The antibody Fv covered a mostly helical face of a CARD domain-containing protein from Testudinoidea, where charged side chains surround a small hydrophobic patch. No binding measurements were used here: every structure and outcome is a prediction.

Target sequence, possibly a single domain of the protein: FRHSLTILLNPAGSGGKGQQPEPSDSATGKEEEHFVDRYRVQLIERTTPVEPILDLLHGTVLDNEQYQTIRSGSTSQEKMRKLYQLMPSWNKKCKDQFYEALKAKNRFLIEDLEGN

Starting Fv: VH: EVQLQESGPSLVKPSQTLSLTCSVTGDSDGPSAYSWIRKFPGNKLEYMGYIDWDGYTYYHPSLKSRISITRDTSKNQHYLQLSSVTTEDTATYYCANYKLDYWGEGTLVTVSA VL: DIVLTQSPATLSVTPGDSVSLSCRASQSVRKHLHWYQQKSHESPRLLIKYASTLESGIPSRFSGSGSGTDFTLSINSVETEDFGMYFCQQSRSRPTTFGGGTKLEIK

A model of the two together, with the target as the first chain:
């Protein structure tokens, strides 16, 4: 029983709940906000380097075109913004994989944000 | 130096929509997130929500059915809309950056018949 | 929501006094606690960030301490310009929340 993302294969919560109508716009639901959504501003500002995280997502969350497009950013912030532009299309499983990649490659940032 | 300025009507009738504009000027460190905060009579502060550089929004749960925050990047402005207002929405409304270290001057909005 | 409880609600002092204002969080916010001053007809002004870091341009008579749930703002030798409202704010958990304030007034 690990701290690994063992819920990776549990797509049951494939969306928010509670709010009728689930708008697809930027007015996001509050039901089940994922860590990577909650901390998007700080993750964009503080995640560096980004490429090791992208390497872990390549072939699972990111196709090759997406991977190369994100890597083309000139700064860590630009790379992270490019990554977040894909995020509206991600399900919880993709976001869980991103969270685990962040933990694997930037443990201290994740521990600070979780701030237990 | 980042500067923020709220503008909009100071009087709104019950059941109408409160609409405010925040204009941002001065230097900034690229794309930024901006917040709306209000202060009620009696000095209670409530964080209302923010909008990120790409239009992602977060809203306080108590407001989520009535609030909309939008932006126009080309004008360096962001906007607050709060629908179906009541007298309980009378407050001074502030815009600020995400970190809340730069605040506008605030604008008092009174909701009154 | 994380509730921040400030005490006392009002603190009446004479210029030159040293004072301490308390902020207690309903659950740990670690060091993610910030202090603001608001004078009449002004917007809030950040004084202390991350519990103890003095914001640039704030007089050194202001200091902050604490971690977790109990925080203190201290003003060493209150000056006449220090009277007004003081708020704590936590940035650990969404929604960010503010304390109810302490009014610092002249005795």
């Amino acid at each position: 029983f690990r701290h690994s993302l063992t819920i990776l294969l549990n797509p049951a919560g494939s969306g928010g709940k509670g709010q009728q109508p689930e708008p697809s716009d930027s007015a996001t639901g509050k039901e089940e906000e994922h860590f990577v959504d909650r901390y998007r501003v700080q993750l964009i500002e503080r995640t560096t380097p980004v490429e090791p995280i992208l390497d872990l997502l390549h072939g699972t969350v990111l196709d090759n075109e997406q991977y190369q497009t994100i890597r083309s950013g000139s700064t860590s912030q630009e790379k992270m913004r490019k990554l977040y532009q894909l995020m509206p299309s991600w399900n919880k499983k993709c976001k869980d994989q991103f969270y685990e990649a962040l933990k694997a490659k930037n443990r201290f940032l994740i521990e600070d944000l979780e701030g237990n | 130096e980042v500067q923020l300025q709220e503008s909009g009507p100071s009087l709104v009738k019950p059941s109408q929509t409160l609409s405010l504009t925040c204009s941002v000027t001065g230097d900034s460190d690229g794309p930024s997130a901006y917040s709306w905060i209000r202060k009620f009579p009696g000095n209670k502060l409530e964080y209302m929500g923010y909008i990120d550089w790409d239009g992602y929004t977060y809203y306080h749960p108590s407001l989520k059915s009535r609030i909309s925050i939008t932006r126009d990047t080309s004008k360096n402005q962001h906007y607050l809309q709060l629908s179906s207002v009541t007298t309980e929405d009378t407050a001074t409304y502030y815009c600020a950056n995400y970190k809340l270290d730069y605040w506008g001057e605030g604008t008092l909005v009174t909701v009154s018949a | 929501d994380i509730v921040l409880t400030q005490s006392p609600a009002t603190l009446s002092v004479t210029p030159g006094d040293s004072v301490s204002l308390s902020c207690r969080a309903s659950q740990s916010v670690r060091k993610h606690l910030h202090w603001y001053q608001q004078k009449s007809h002004e917007s809030p002004r950040l004084l202390i960030k991350y519990a103890s870091t003095l914001e640039s341009g704030i007089p050194s008579r202001f200091s902050g301490s604490g971690s977790g749930t109990d925080f203190t703002l201290s003003i060493n030798s209150v000056e006449t310009e220090d009277f007004g409202m003081y708020f704590c704010q936590q940035s650990r958990s969404r929604p960010t929340t503010f304390g109810g304030g302490t009014k610092l007034e002249i005795k």

Binder residues carry H: or L: for the heavy or light chain and are numbered sequentially along each; target residues have no prefix. In the starting model, the heavy loops lay over R40, V41, E45 and R81, while the light loops reached E33, R38 and G115. Each mutant was made from the best design so far and compared with it.

## Mutant 1

H:P31→V with H:Y56→D ranked far worse than the start. H:P31 in CDR-H1 had rested against R81, while H:Y56 in CDR-H2 had hydrogen-bonded to E33 and leaned on R40. The mutant could not be placed reliably, so its contacts are unknown. Aspartate lacks the ring and would bring negative charge toward E33, a plausible cost, though the valine may also have mattered.

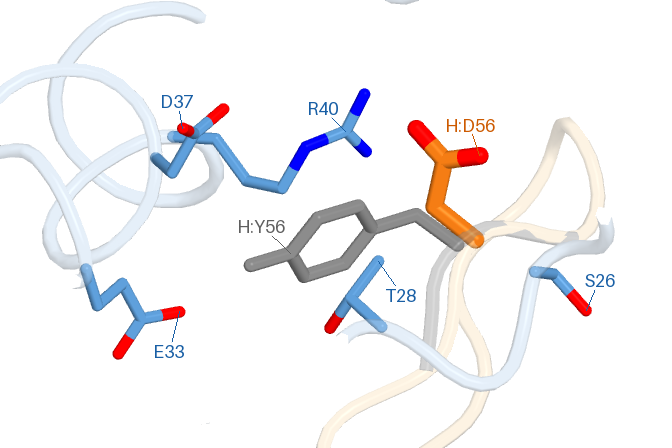
H:Y56→D on the earlier pose near E33, D37 and R40, with the old side chain gray, the new one orange and target residues blue. Each close-up shows one of several predicted models, with close polar atoms joined by dashes; the text counts only contacts that most of the models share.

## Mutant 2

Predicted affinity fell steeply with H:Y50→L, H:G55→D and H:Y98→R. The tyrosines, from CDR-H2 and CDR-H3, had both lain against V41, whereas H:G55 had no consistent contact. No dependable pose emerged. Removing both rings probably left the hydrophobic valine poorly covered, and a charged arginine seems an awkward substitute so near R38 and R40.

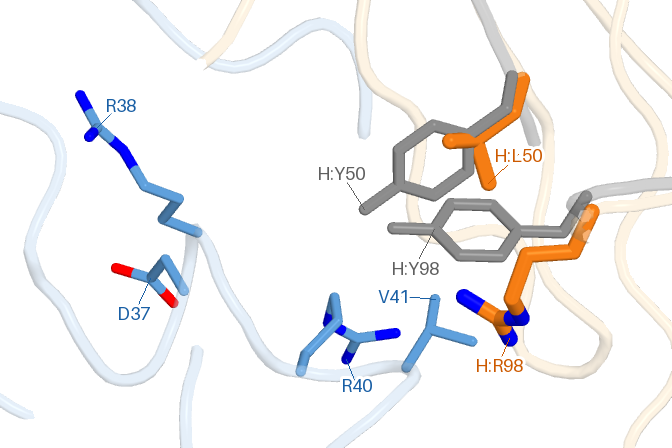
H:Y98→R and H:Y50→L on the earlier pose, with D37, R38, R40 and V41.

## Mutant 3

The combination of H:G55→S, L:H32→F and L:R92→K scored far below the start. L:H32 in CDR-L1 had only grazed D112, L:R92 in CDR-L3 had sat against G115, and H:G55 had no regular partner. The new binding mode was uncertain, and such modest contacts do not explain so large a loss.

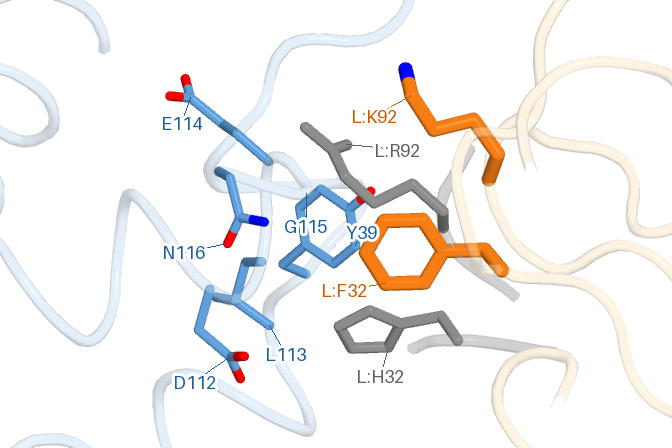
L:R92→K and L:H32→F beside Y39 and the target stretch from D112 to N116.

## Mutant 4

Together, H:K99→R and L:R92→Q were expected to hurt binding badly. H:K99 in CDR-H3 had formed a salt bridge with E45, and L:R92 had met G115. Although arginine kept the positive charge at H:99, the model found no convincing placement. Side-chain shape may matter there, or the glutamine may have been responsible.

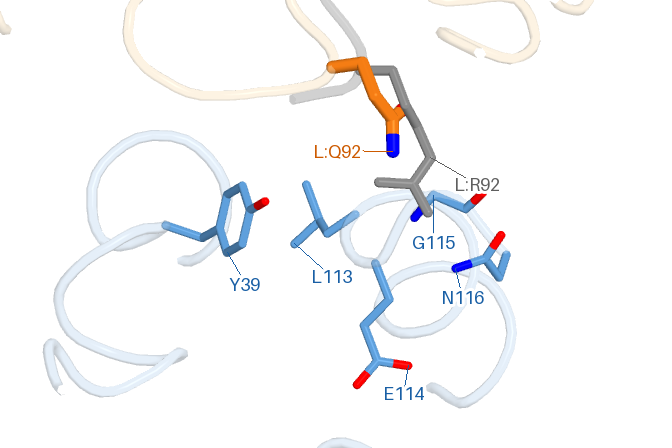
L:R92→Q with Y39, E114 and G115.

## Mutant 5

The mutant carrying H:Y56→S, H:Y59→V and L:H32→Q ranked much worse, so the start remained the best design so far. Of the original residues, only H:Y56 had made substantial contacts. Serine is probably too short to span E33 and R40 as the tyrosine did, but there was no reliable pose to check this against.

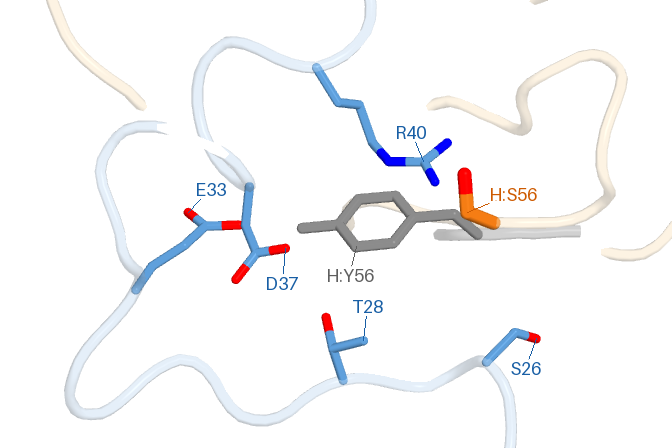
H:Y56→S overlaid on the earlier pose, near E33, D37 and R40.

## Mutant 6

Predicted affinity rose with H:K99→Y and L:R92→E, and both were carried forward. H:Y99 replaced the salt bridge to E45 with a hydrogen bond and also lay against that residue. L:E92 left G115 and just brushed R38. The pose shifted, and H:D52 now pressed against R40 as well as pairing with its charge. Tyrosine's combination of ring and hydroxyl may suit E45, though neither mutation was tried alone.

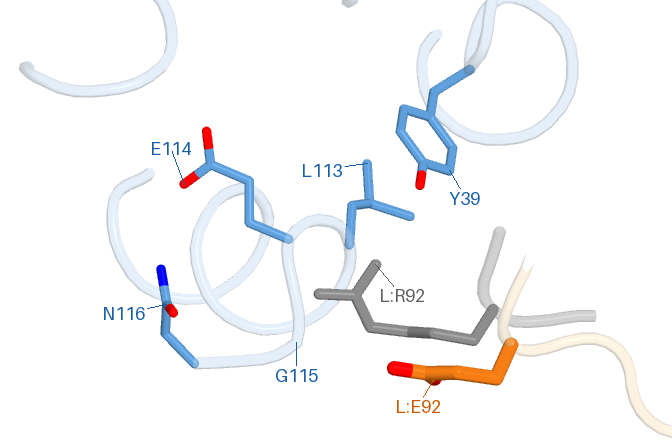
L:R92→E with Y39 and target residues L113 to N116.

## Mutant 7

H:P31→S plus H:D52→E scored far below mutant 6. The proline had contacted R81, and H:D52 in CDR-H2 had held a salt bridge to R40. The complex could no longer be modelled with confidence. Glutamate keeps the charge but adds a carbon, which may have spoiled a close fit; serine may also have loosened CDR-H1.

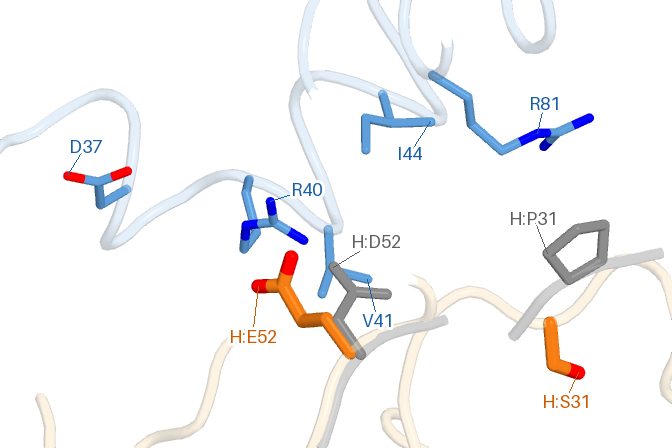
H:D52→E and H:P31→S on the earlier pose, with R40, V41, I44 and R81.

## Mutant 8

Pairing L:H32→F with L:S93→M made predicted affinity fall sharply. The original residues had only skimmed D112 and R38, respectively, and the mutant had no trustworthy pose. Larger hydrophobic groups may sit poorly along this charged edge, but the contacts offer no firm explanation.

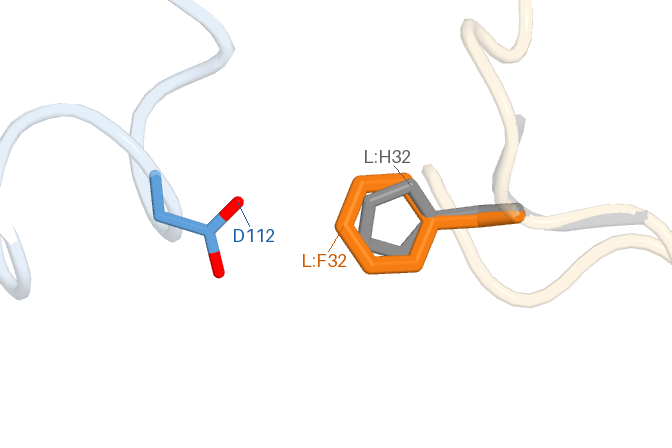
L:H32→F placed on the earlier pose beside D112.

## Mutant 9

With H:Y56→F and H:Y58→F, the design ranked far worse. H:Y56 had hydrogen-bonded to E33 while resting on D37 and R40, and its CDR-H2 neighbour H:Y58 had lightly touched E33. Only the hydroxyls were removed, yet the placement became uncertain. Loss of the bond from H:Y56 is the simplest reading, although the second mutation cannot be excluded.

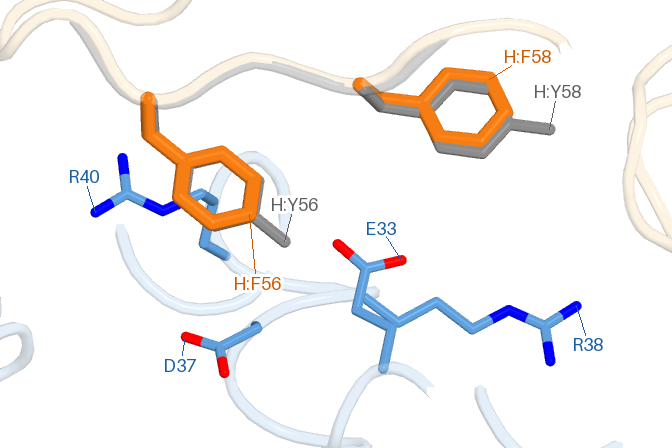
H:Y56→F and H:Y58→F on the earlier pose, with E33, D37, R38 and R40.

## Mutant 10

H:Y56→I and H:Y99→I were jointly expected to hurt a great deal. Each tyrosine had hydrogen-bonded to a glutamate, E33 and E45 respectively. Isoleucine's branched hydrocarbon side chain can make neither bond, which may be why no clear binding mode appeared.

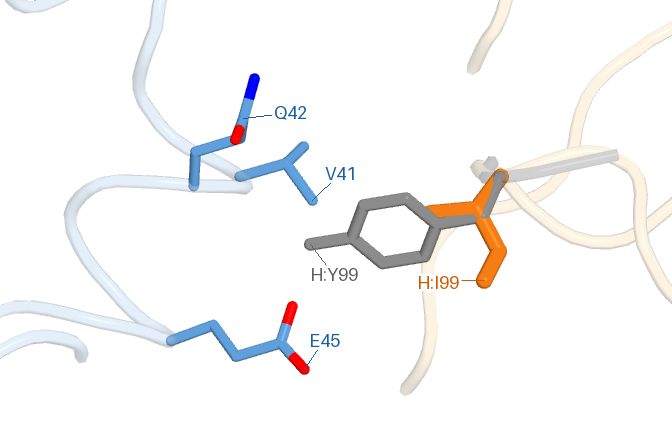
H:Y99→I overlaid on the earlier pose beside V41, Q42 and E45.

## Mutant 11

The mutant with H:D52→W and H:Y99→W scored far below the best design so far. It gave up both a carboxylate that had paired with R40 and the hydroxyl that had reached E45. The bulky indoles may also have crowded the helix, though the pose was too uncertain to show this.

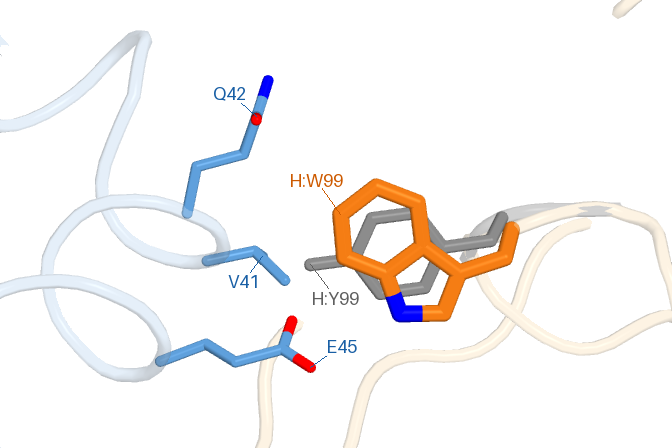
H:Y99→W on the earlier pose, with V41, Q42 and E45.

## Mutant 12

The reversion H:Y99→K, combined with L:T96→S, ranked much worse. Lysine regained its salt bridge to E45 in a shifted pose, while L:96 in CDR-L3 had no lasting contact before or after. This suggests that tyrosine's packing and hydrogen bond served better than charge pairing, although an indirect effect of the serine remains possible.

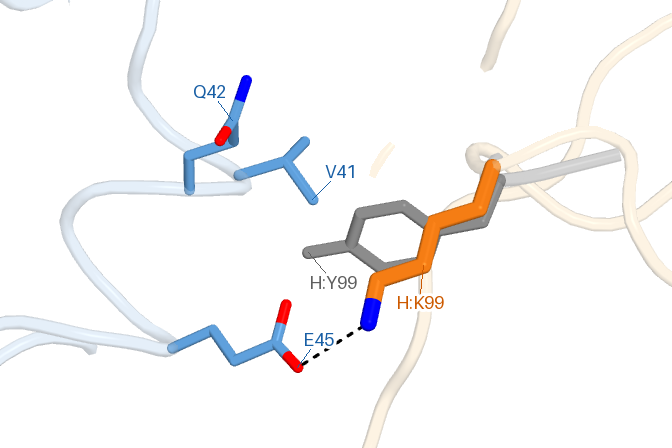
H:Y99→K beside V41, Q42 and E45.

## Mutant 13

The combination of H:P31→Y, H:Y58→K and L:E92→R scored above mutant 6 and became the best design so far. The pose shifted, with H:Y31 lying against R81 as the proline had. H:K58 settled against E33, which the tyrosine had only grazed, and the restored L:R92 replaced a faint contact with R38 by a backbone hydrogen bond. A ring beside arginine and a lysine near glutamate are both plausible gains, but no salt bridge was modelled for H:K58, and the credit cannot be divided.

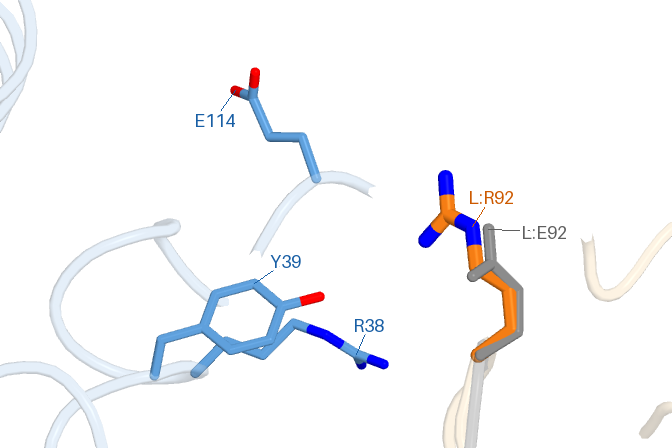
L:E92→R near R38, Y39 and E114, with the old binder laid onto the new pose.

## Mutant 14

H:Y50→Q, H:Y99→L and L:R94→Y brought a large fall in predicted affinity. H:Y50 had been only marginally engaged, but H:Y99 had touched Q42 and bonded to E45. L:R94 in CDR-L3 had formed a salt bridge with E33 and, despite their like charges, lain against R38 and hydrogen-bonded to its backbone. No reliable pose was found, perhaps because the replacements could keep neither the E33 salt bridge nor the E45 bond.

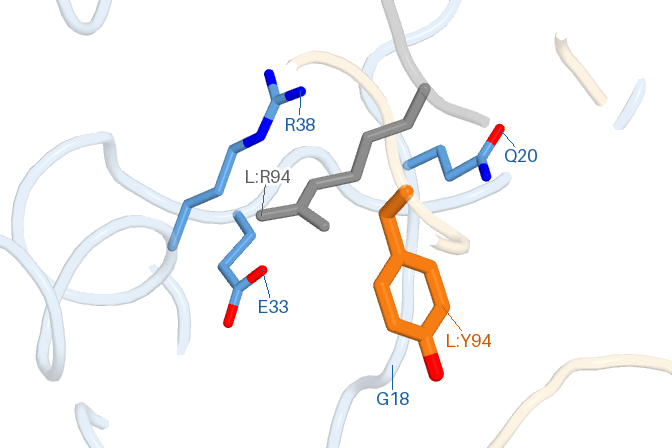
L:R94→Y with G18, Q20, E33 and R38.

## Mutant 15

H:Y31→P, H:Y34→W and L:S91→T together ranked far worse. The binder adopted a different pose, in which H:P31 only skimmed E45, Q77 and R81, and L:91 lost its slight contact with R38. H:34 had no consistent partner in either form. Since proline at H:31 had been compatible with the site earlier, the tryptophan or threonine may have disturbed the loops indirectly.

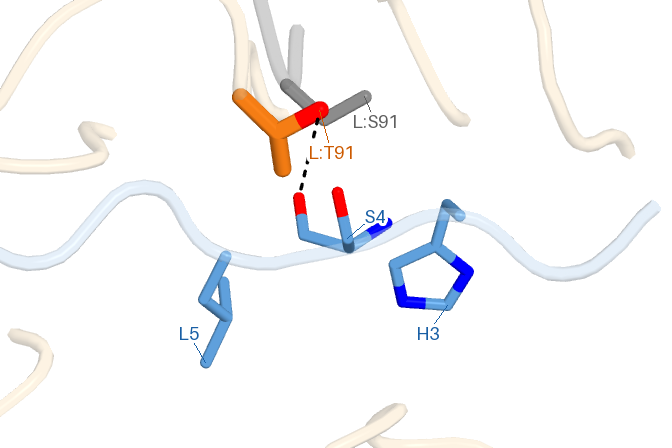
L:S91→T with target residues H3, S4 and L5.

## Mutant 16

The mutations H:Y50→S, H:Y98→T and L:S91→D were expected to hurt severely. H:Y98 had covered V41, with H:Y50 at the edge of that patch and L:S91 just reaching R38. The mutant's position was unresolved. As in mutant 2, both rings were lost together, and small polar replacements probably shielded the valine poorly.

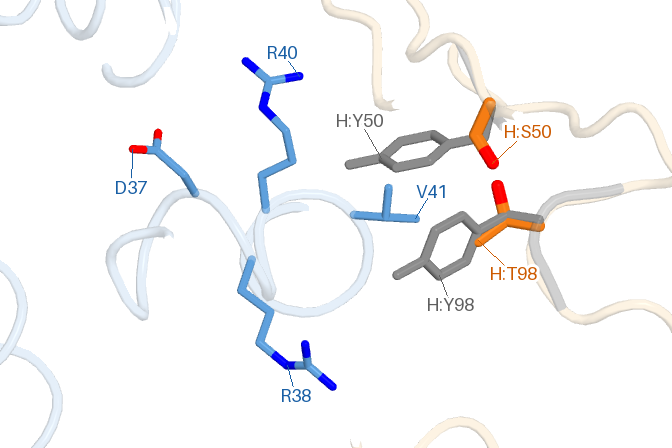
H:Y98→T and H:Y50→S on the earlier pose, near D37, R38, R40 and V41.

## Mutant 17

With H:W53→R, L:R92→G and L:S93→T, the design scored far below mutant 13. H:W53 in CDR-H2 had spread across I44, R81 and Q85, while both light-chain residues had bordered R38. No credible placement remained. Arginine would exchange a broad aromatic surface for positive charge beside R81, and glycine might loosen CDR-L3; either could have contributed.

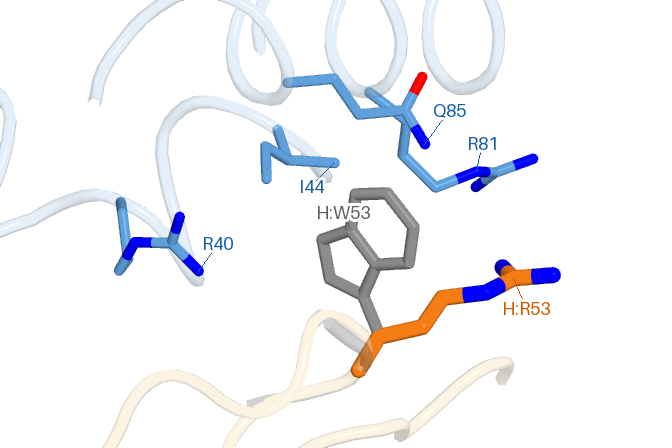
H:W53→R overlaid on the earlier pose, with R40, I44, R81 and Q85.

## Mutant 18

Predicted affinity fell heavily after H:A33→Q, H:D52→E and H:D54→V. H:A33 in CDR-H1 had fitted against V41, and both aspartates had formed salt bridges with R40. The mutant bound differently in the model: H:Q33 and H:E52 met F108, H:E52 paired with R46 but approached the like-charged D112, and H:V54 lay on R46 and T48. Crowding at V41 and a disrupted hold on R40 may have displaced it.

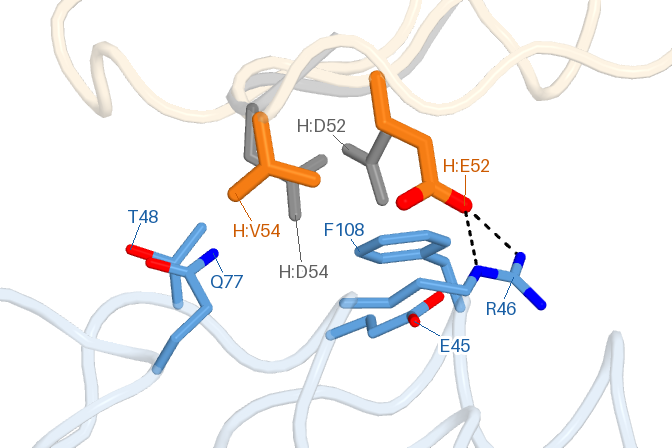
H:D52→E and H:D54→V near R46, T48 and F108, with the old binder laid onto the new pose.

## The best design and what the predictions favor

Mutant 13 was the best overall and ranked far better than the start, with a moderately confident predicted interface. It differed from the start by H:P31→Y, H:Y58→K and H:K99→Y, since L:92 had returned to arginine.

Final Fv: VH: EVQLQESGPSLVKPSQTLSLTCSVTGDSDGYSAYSWIRKFPGNKLEYMGYIDWDGYTKYHPSLKSRISITRDTSKNQHYLQLSSVTTEDTATYYCANYYLDYWGEGTLVTVSA VL: DIVLTQSPATLSVTPGDSVSLSCRASQSVRKHLHWYQQKSHESPRLLIKYASTLESGIPSRFSGSGSGTDFTLSINSVETEDFGMYFCQQSRSRPTTFGGGTKLEIK

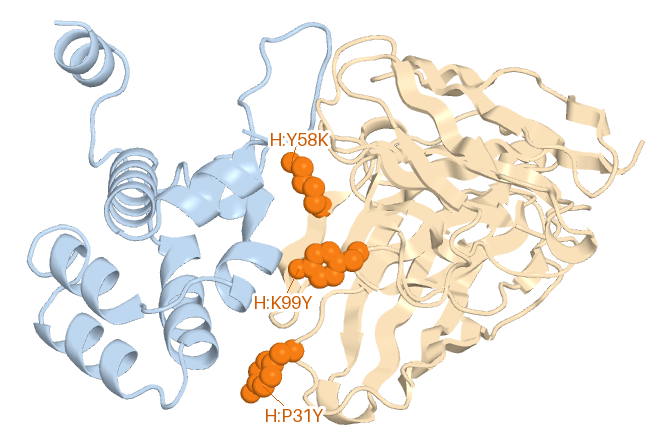
The whole final complex, with the target pale blue, the binder pale orange and the side chains changed from the start as orange spheres.

No mutation was tried alone, so the preferences at single positions are inferences. At the centre, the predictions favor a small residue at H:33 and an aromatic ring at H:98 against V41, with H:Y50 nearby. They also favor short acidic side chains at H:52 and H:54 to hold R40, and tryptophan at H:53 across I44, R81 and Q85.

Around that centre, they favor tyrosines at H:56 and H:99, which offer both packing and hydrogen bonds to E33 and E45, and arginine at L:94 to link E33 with the backbone of R38. The best design also placed H:Y31 on R81, H:K58 on E33, L:R92 by R38 and L:R30 at the backbone of E114.

The predictions argue against removing the rings around V41, lengthening or neutralizing the aspartates facing R40, and replacing H:W53, H:Y56, H:Y99 or L:R94. Conservative swaps and changes at lightly engaged positions also appeared in mutants with large predicted losses, so neither should be assumed harmless on this surface.